Designing a minibinder against a Nitrosomonadales esterase

The surface this binder covers lies toward the C-terminal end of an esterase from Nitrosomonadales. It takes in an exposed strand, parts of nearby helices and loops rich in glycine and polar residues.

The target sequence is: MHALIYLPGFNSGPQSEKSQQLQMAFPGLQVAHYDSWHPQQAYLQLDTLIQAADDPLLIGSSLGGFWAYQFASRLGLRCVLLNPCMHPERSLRYAVGKVTHYYSGETGVMTDADLDQYPTYRVAPHPRFDPMQHCTVLHEQGDETIPCQESVDNFSGRARLRLIAGGHHRFARLDIAITEIRASCASR

The 63-residue starting binder is: MKDVDPSKLSDEEIIERAREVLEEYRKQGIDVIPSPFEEDPELREYFLRPAKKGAPGVDPLFL

In silico complex, binder last:
Amino acid sequence: MHALIYLPGFNSGPQSEKSQQLQMAFPGLQVAHYDSWHPQQAYLQLDTLIQAADDPLLIGSSLGGFWAYQFASRLGLRCVLLNPCMHPERSLRYAVGKVTHYYSGETGVMTDADLDQYPTYRVAPHPRFDPMQHCTVLHEQGDETIPCQESVDNFSGRARLRLIAGGHHRFARLDIAITEIRASCASR
Amino acid sequence: MKDVDPSKLSDEEIIERAREVLEEYRKQGIDVIPSPFEEDPELREYFLRPAKKGAPGVDPLFL
């Protein structure tokens, strides 16, 4: 039986609707809690969680999609990405400065130097990582924050990319995501 | 396609332009999952209009 780990996006966490809906569909699914402001800390927290799991399938939304891909690639795991933000060093630039967690109200500071670290996490893939077989990318065409063209550029011919007509950045078609997660589990 | 201010398009014109965009992706060999947004009023509203203030999908905290 595969462990399932969901990696939420920037400033998100276990209380998000997406996290709760995925846990209802998959009762044993773990929601990662990590520092979405500071990539070095995020990496350490996620590495600890993922290494402790038994051959996990990683599901990531937005910023969590960046991390799910990097860990799947490095460790030879499977992943399902939802509206992924694959270049956080560009996409999160608008948020540099004072930051606040949506659910907890905790505050902090995210710097340009924090964002500049993201490219160093794009490392050589594990020899057994085959993204055409192991990586499913779902991007809603209506995503107003991360244009779906980014996933076309990153993944067309390089992973199992499916565009979904309509939608928005807050991934609307969890029914499709749940189907793809089940399919990824079964193909082992 | 000619540049046109989207705020001046009818709903039908917006849908037609969206179909053209998606067909161009299909011509590139990209798998496109269709949506019945024309028959689902909630999805149709979401697709046809920019996110309203406070509407689902507009939250700067979920990048």

Every structure and every effect on binding here is a computational prediction, not a measurement.

At the start, binder loop residues Asp31 and Ile33 form backbone hydrogen bonds with the target's Leu163 and Ala165. From the first helix, Leu22 rests against target Gln141 and Ala165, and Tyr25 against Cys148, Val152 and Leu163. Each candidate is built on the best design so far and compared with it, and substitutions always refer to the binder.

Do Q28G, D31A and L61Q together improve binding?

Result: No, predicted binding declines sharply, and the binder can no longer be placed reliably. Gln28 and Leu61 only graze the target, whereas Asp31 forms a salt bridge with target Arg162. Losing that charge pair is a plausible cause, though glycine could also loosen the first helix.

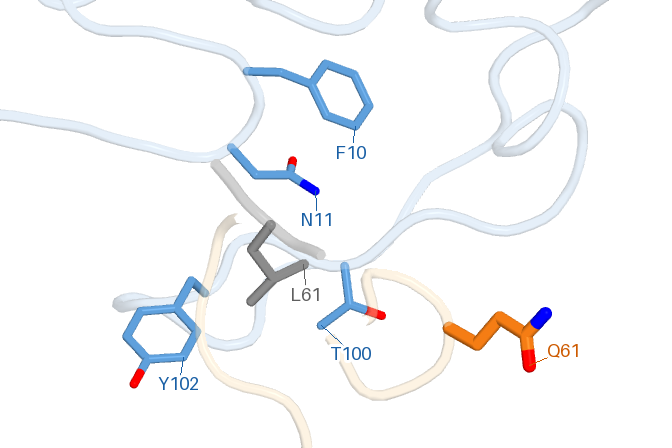
L61Q overlaid on the earlier pose near target Phe10 and Tyr102, with the old side chain gray, the new one orange and target residues blue. In every panel, a dashed line is a polar contact in that particular model; some don't hold up in repeat predictions, and the text doesn't count them.

Would D31N, S35P and F62Q hurt how the binder sticks?

Result: Yes, they are predicted to hurt badly, leaving its position uncertain. Asparagine keeps the shape of Asp31 without its charge. Proline constrains the loop where Ser35 meets target Ala165, and glutamine replaces the ring that Phe62 lays against target Tyr102. Any of these could matter.

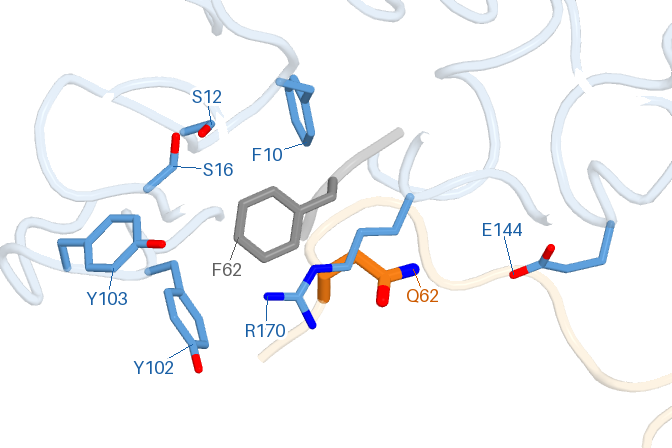
F62Q overlaid on the earlier pose near target Phe10, Tyr102 and Tyr103.

What is the impact of D31N, I33V and F37M?

Result: Strongly negative, most likely, with no dependable binding position. Phe37 has only a marginal contact, but Ile33 nestles among target Arg162, Ile164 and Ile176. Valine would fill less of that space, while the neighboring salt bridge loses its acid.

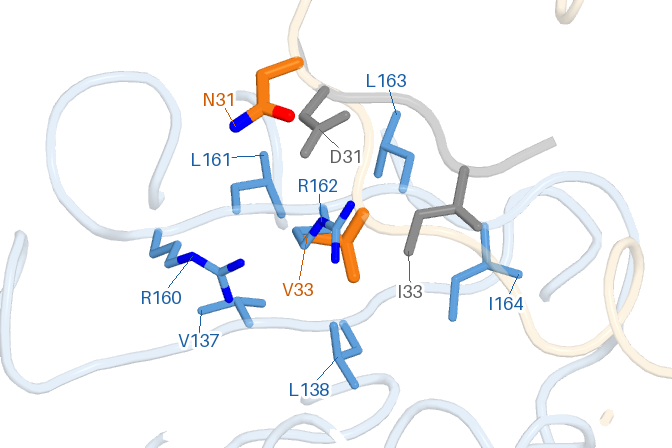
I33V and D31N overlaid on the earlier pose beside target Arg162, Leu163 and Ile164.

Does the version with Y25G, D31S and L61A bind better?

Result: No, it is predicted to bind far worse, and its placement is unresolved. Glycine removes Tyr25's broad contact and its hydrogen bond to target Gln149, while alanine trims the peripheral Leu61. Asp31 changes yet again, making it a recurring suspect, although it never changes alone.

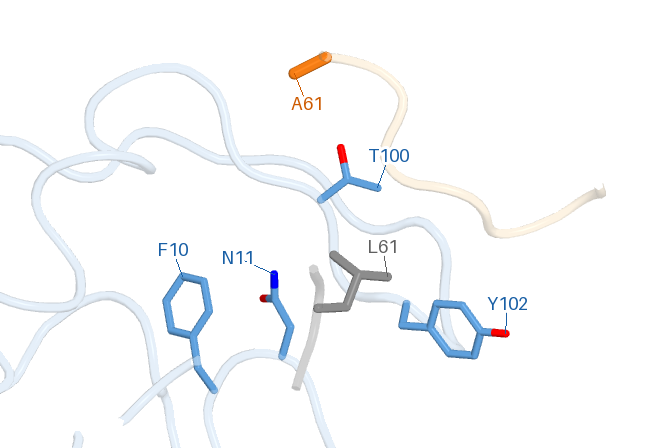
L61A overlaid on the earlier pose near target Phe10 and Tyr102.

Would L22Y weaken binding?

Result: Yes, it is expected to, and the model loses confidence in where the binder sits. Leucine fits against target Gln141 and Ala165, where a larger, rigid ring may simply lack room.

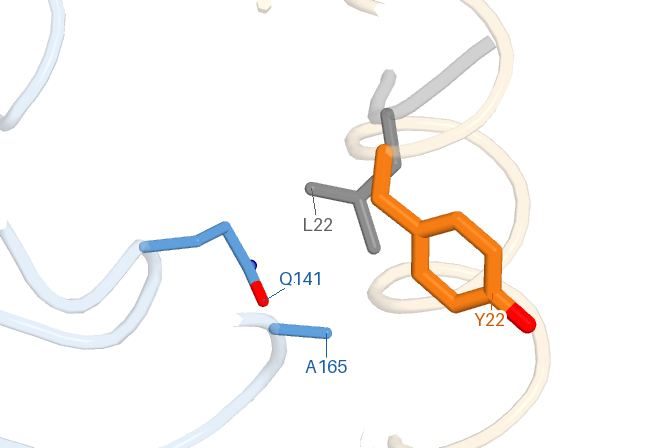
L22Y beside target Gln141 and Ala165.

How do L22A, P34G and G54Q affect binding?

Result: Negligibly, most likely. Ala22 keeps only a faint contact with target Gln141, Gly34 still brushes Ala165, and Gln54 finds no lasting partner. New contacts from binder Val32, Pro36 and Asp59 may compensate. Position 22 seems to tolerate shrinking better than growing, but the unchanged starting design remains the best so far.

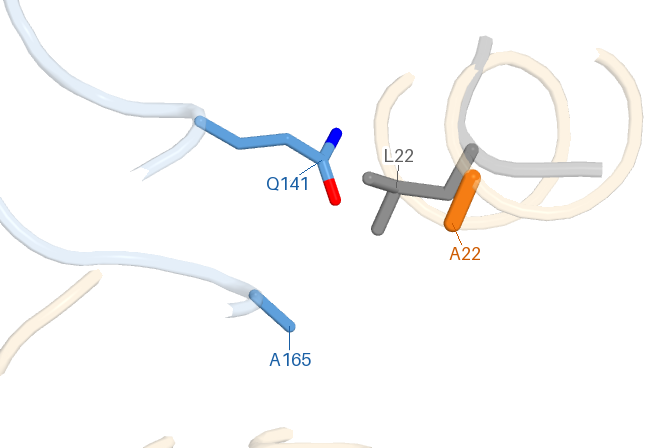
L22A beside target Gln141 and Ala165.

Does Y46E improve binding?

Result: Yes, predicted binding improves greatly. Tyr46, in the second helix, only skims target His168, whereas glutamate hydrogen bonds to it. A carboxylate is a good acceptor for a histidine NH, which probably explains the gain. Binder Phe47 also picks up a contact with target Gly142. Y46E is carried forward.

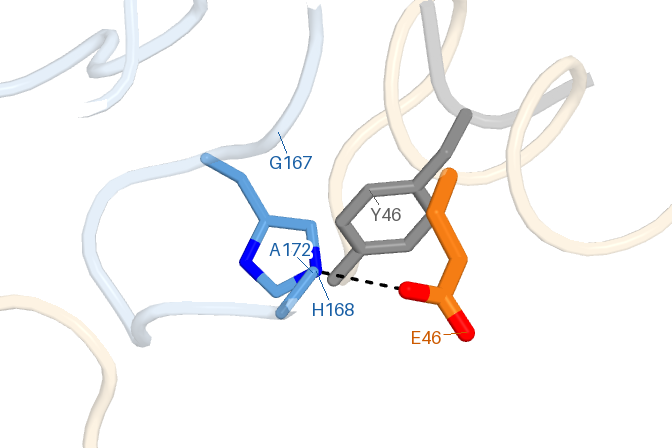
Y46E with target Gly167, His168 and Ala172.

Would L22F, E46Q and P60R hurt binding?

Result: Yes, a large loss is predicted. The binder shifts, and Gln46 merely grazes target His168 and Ala172, without the hydrogen bond. Phe22 keeps leucine's partners, while Arg60 loses proline's faint contact with target His169. The missing hydrogen bond is a likely contributor, though the ring at 22 may share the blame.

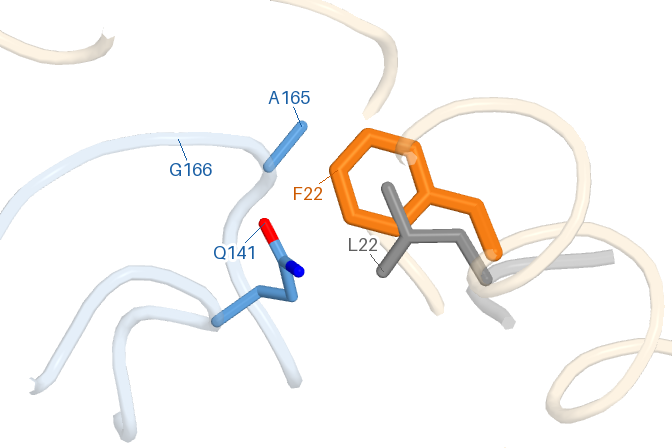
L22F beside target Gln141, Ala165 and Gly166.

What does G54V do to binding?

Result: Very little, most likely. Valine gives this loop position a contact with target Arg170 that glycine lacks, and binder Ala18 gains a backbone hydrogen bond to target Gln141. Extra contacts do not guarantee a better prediction, and this candidate is set aside.

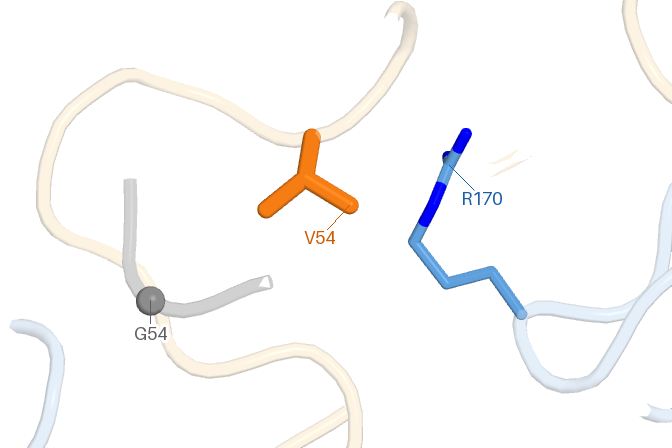
G54V near target Arg170, with the old binder overlaid on the new pose.

Is binding better with I30V, P50A and G54V combined?

Result: Yes, predicted binding improves. The binder shifts, with Val30 keeping target Leu163 but releasing Val152. Ala50 retains proline's contact with target His168 and adds Glu144, which Val54 also meets. The Ala18 hydrogen bond reappears. Replacing proline may relax the second helix, but no single substitution can take the credit, and G54V alone makes little difference. All three are kept.

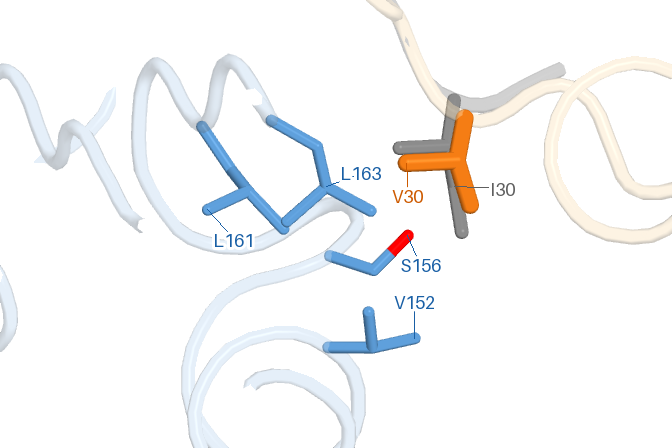
I30V near target Val152, Leu161 and Leu163.

Would E46I harm binding?

Result: Yes, it is predicted to do so severely. Isoleucine's side chain cannot hydrogen bond to target His168 and makes no sustained contact at all. The binder moves, losing the hydrogen bond from its Ser35 to target Arg173 and the contact between its Phe37 and target Ala165. This supports Glu46 as an anchor.

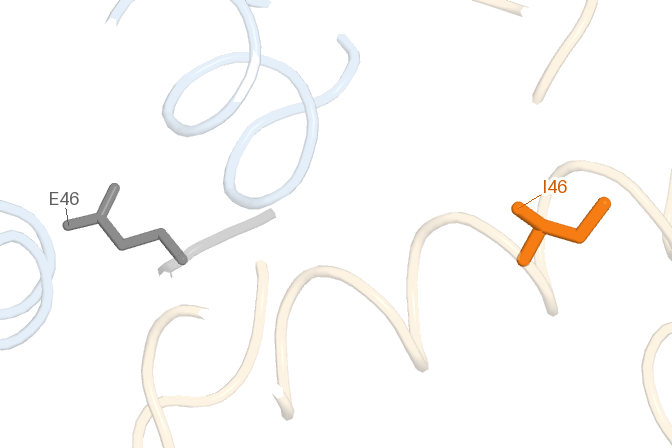
E46I with the old binder overlaid on the new pose and no target residue close enough to draw.

What is the effect of D31E, V32F and E46T?

Result: Strongly negative, most likely. Glu31 preserves the salt bridge and adds a backbone hydrogen bond to target Leu161, while Phe32 leans more fully on Leu163. But Thr46, shorter than glutamate, loses target His168, and the binder shifts, pulling its Ala18 and Leu22 off target Gln141. The gains along the strand apparently cannot offset these losses.

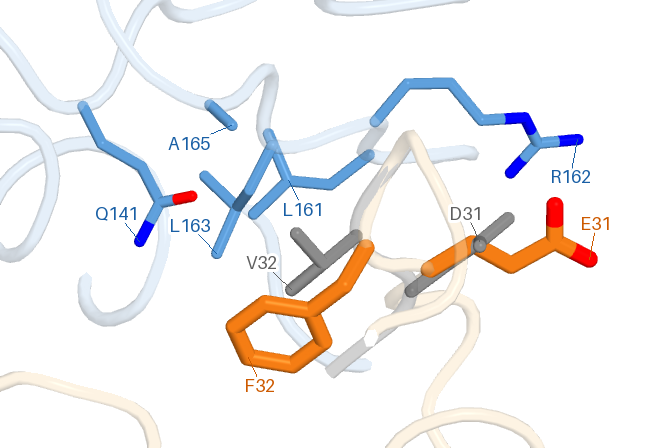
D31E and V32F beside target Leu161, Arg162 and Leu163.

Does V21A strengthen binding?

Result: No, predicted binding is on a par. Valine and alanine both sit at the fringe of target Gln141, so trimming this first-helix side chain changes little. It is not adopted here.

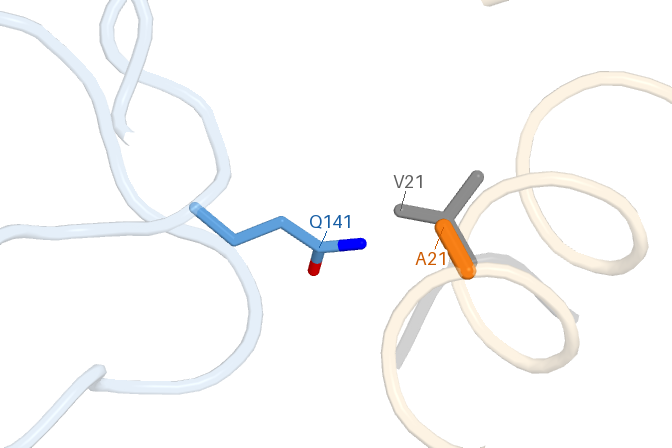
V21A near target Gln141.

Would A18V hurt how the binder holds on?

Result: Yes, it is expected to hurt considerably. Valine presses against target Gln141, and the backbone hydrogen bond disappears. Binder Glu46 and Ala50 also lose close contacts with target His168 and Glu144, although Phe62 regains Tyr102. The branched side chain may keep the first helix from seating closely.

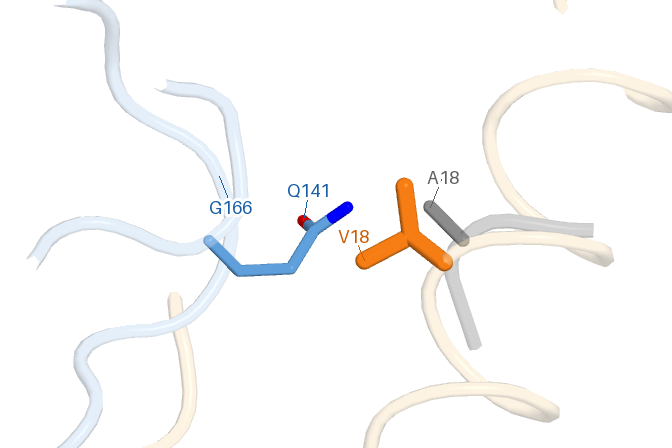
A18V beside target Gln141 and Gly166.

How does L63Q affect binding?

Result: Hardly at all, most likely. The terminal leucine brushes several target residues, while glutamine settles against Arg170, and binder Lys53 gains a contact with target Glu144. A mobile chain end may contribute little either way, and Leu63 stays.

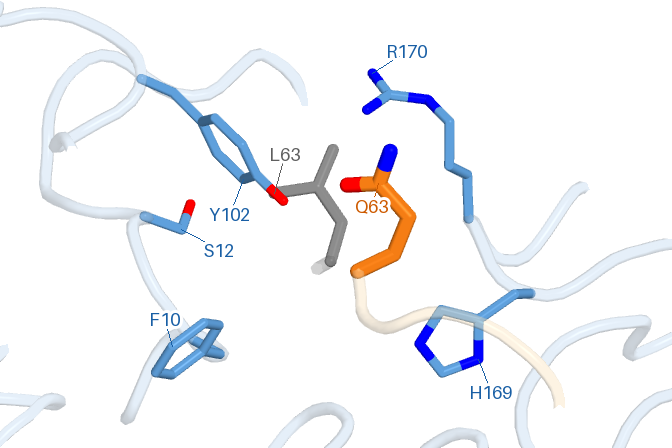
L63Q near target Phe10, His169 and Arg170.

Does F47A improve binding?

Result: No, predicted binding falls steeply, and no trustworthy placement remains. Phe47 lies against target Gly142 and Gly166. Glycines leave backbone exposed for a flat ring to cover, and alanine is probably too short to reach it.

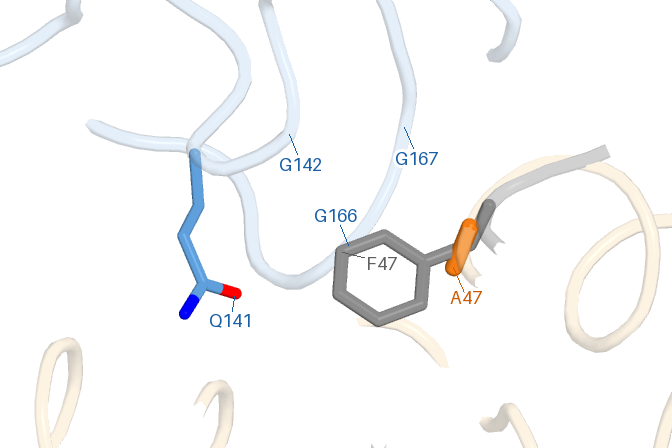
F47A overlaid on the earlier pose near target Gly142 and Gly166.

Would R17Y, V21A and D59S hurt binding?

Result: No, they are predicted to help. Positions 17 and 59 have no persistent target contact before or after, and Ala21 still only grazes target Gln141. Elsewhere, binder Met1 gains target Gln149 and Pro60 gains Pro147 and Cys148, while Ala50 releases His168. The substituted residues' own contacts do not explain the improvement, so it may be indirect. All three are kept.

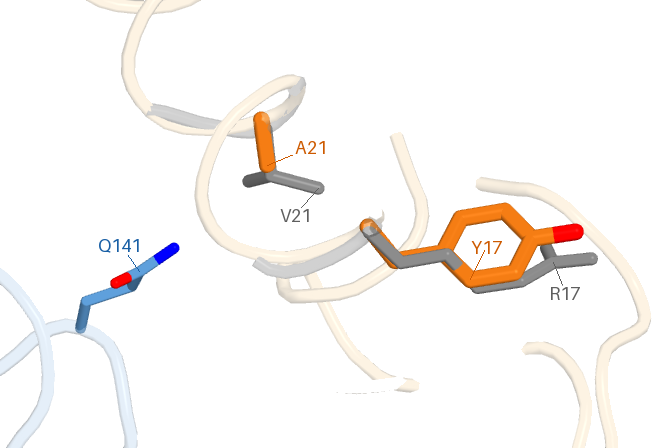
V21A and R17Y near target Gln141.

That candidate is the best overall, carrying R17Y, V21A, I30V, Y46E, P50A, G54V and D59S. It is predicted to bind far better than the starting design, with a confidently modelled interface.

Its sequence is: MKDVDPSKLSDEEIIEYAREALEEYRKQGVDVIPSPFEEDPELREEFLRAAKKVAPGVSPLFL

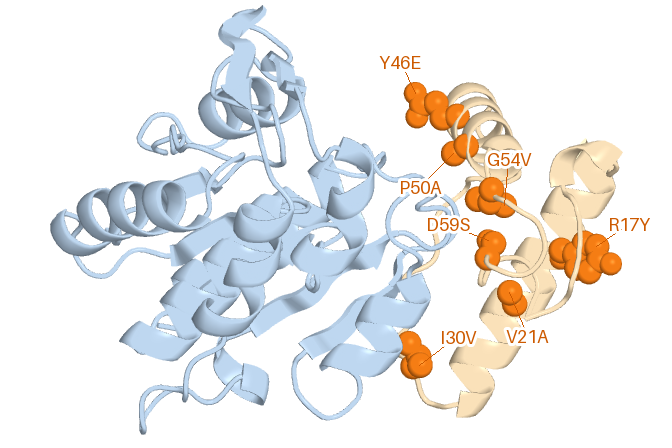
The final complex, with the target pale blue, the binder pale orange and side chains that differ from the start as orange spheres.

What does this target want? The predictions most clearly favor glutamate at binder position 46 to hydrogen bond with target His168, phenylalanine at 47 to cover Gly142 and Gly166, and a small alanine at 18 beside Gln141. They also favor keeping binder Asp31 against target Arg162, Ile33 paired with the strand and its hydrophobic neighbors, and Tyr25 across Cys148, Gln149 and Val152, though these three change only in combinations. Compact, nonpolar residues at binder positions 30, 50 and 54 work as a group, while 21 and 63 appear forgiving.

The changes to avoid, according to the predictions, are an aromatic ring in place of binder Leu22, extra bulk at 18, a small side chain at 47, and anything that gives up the hydrogen bond to target His168 or the salt bridge to Arg162.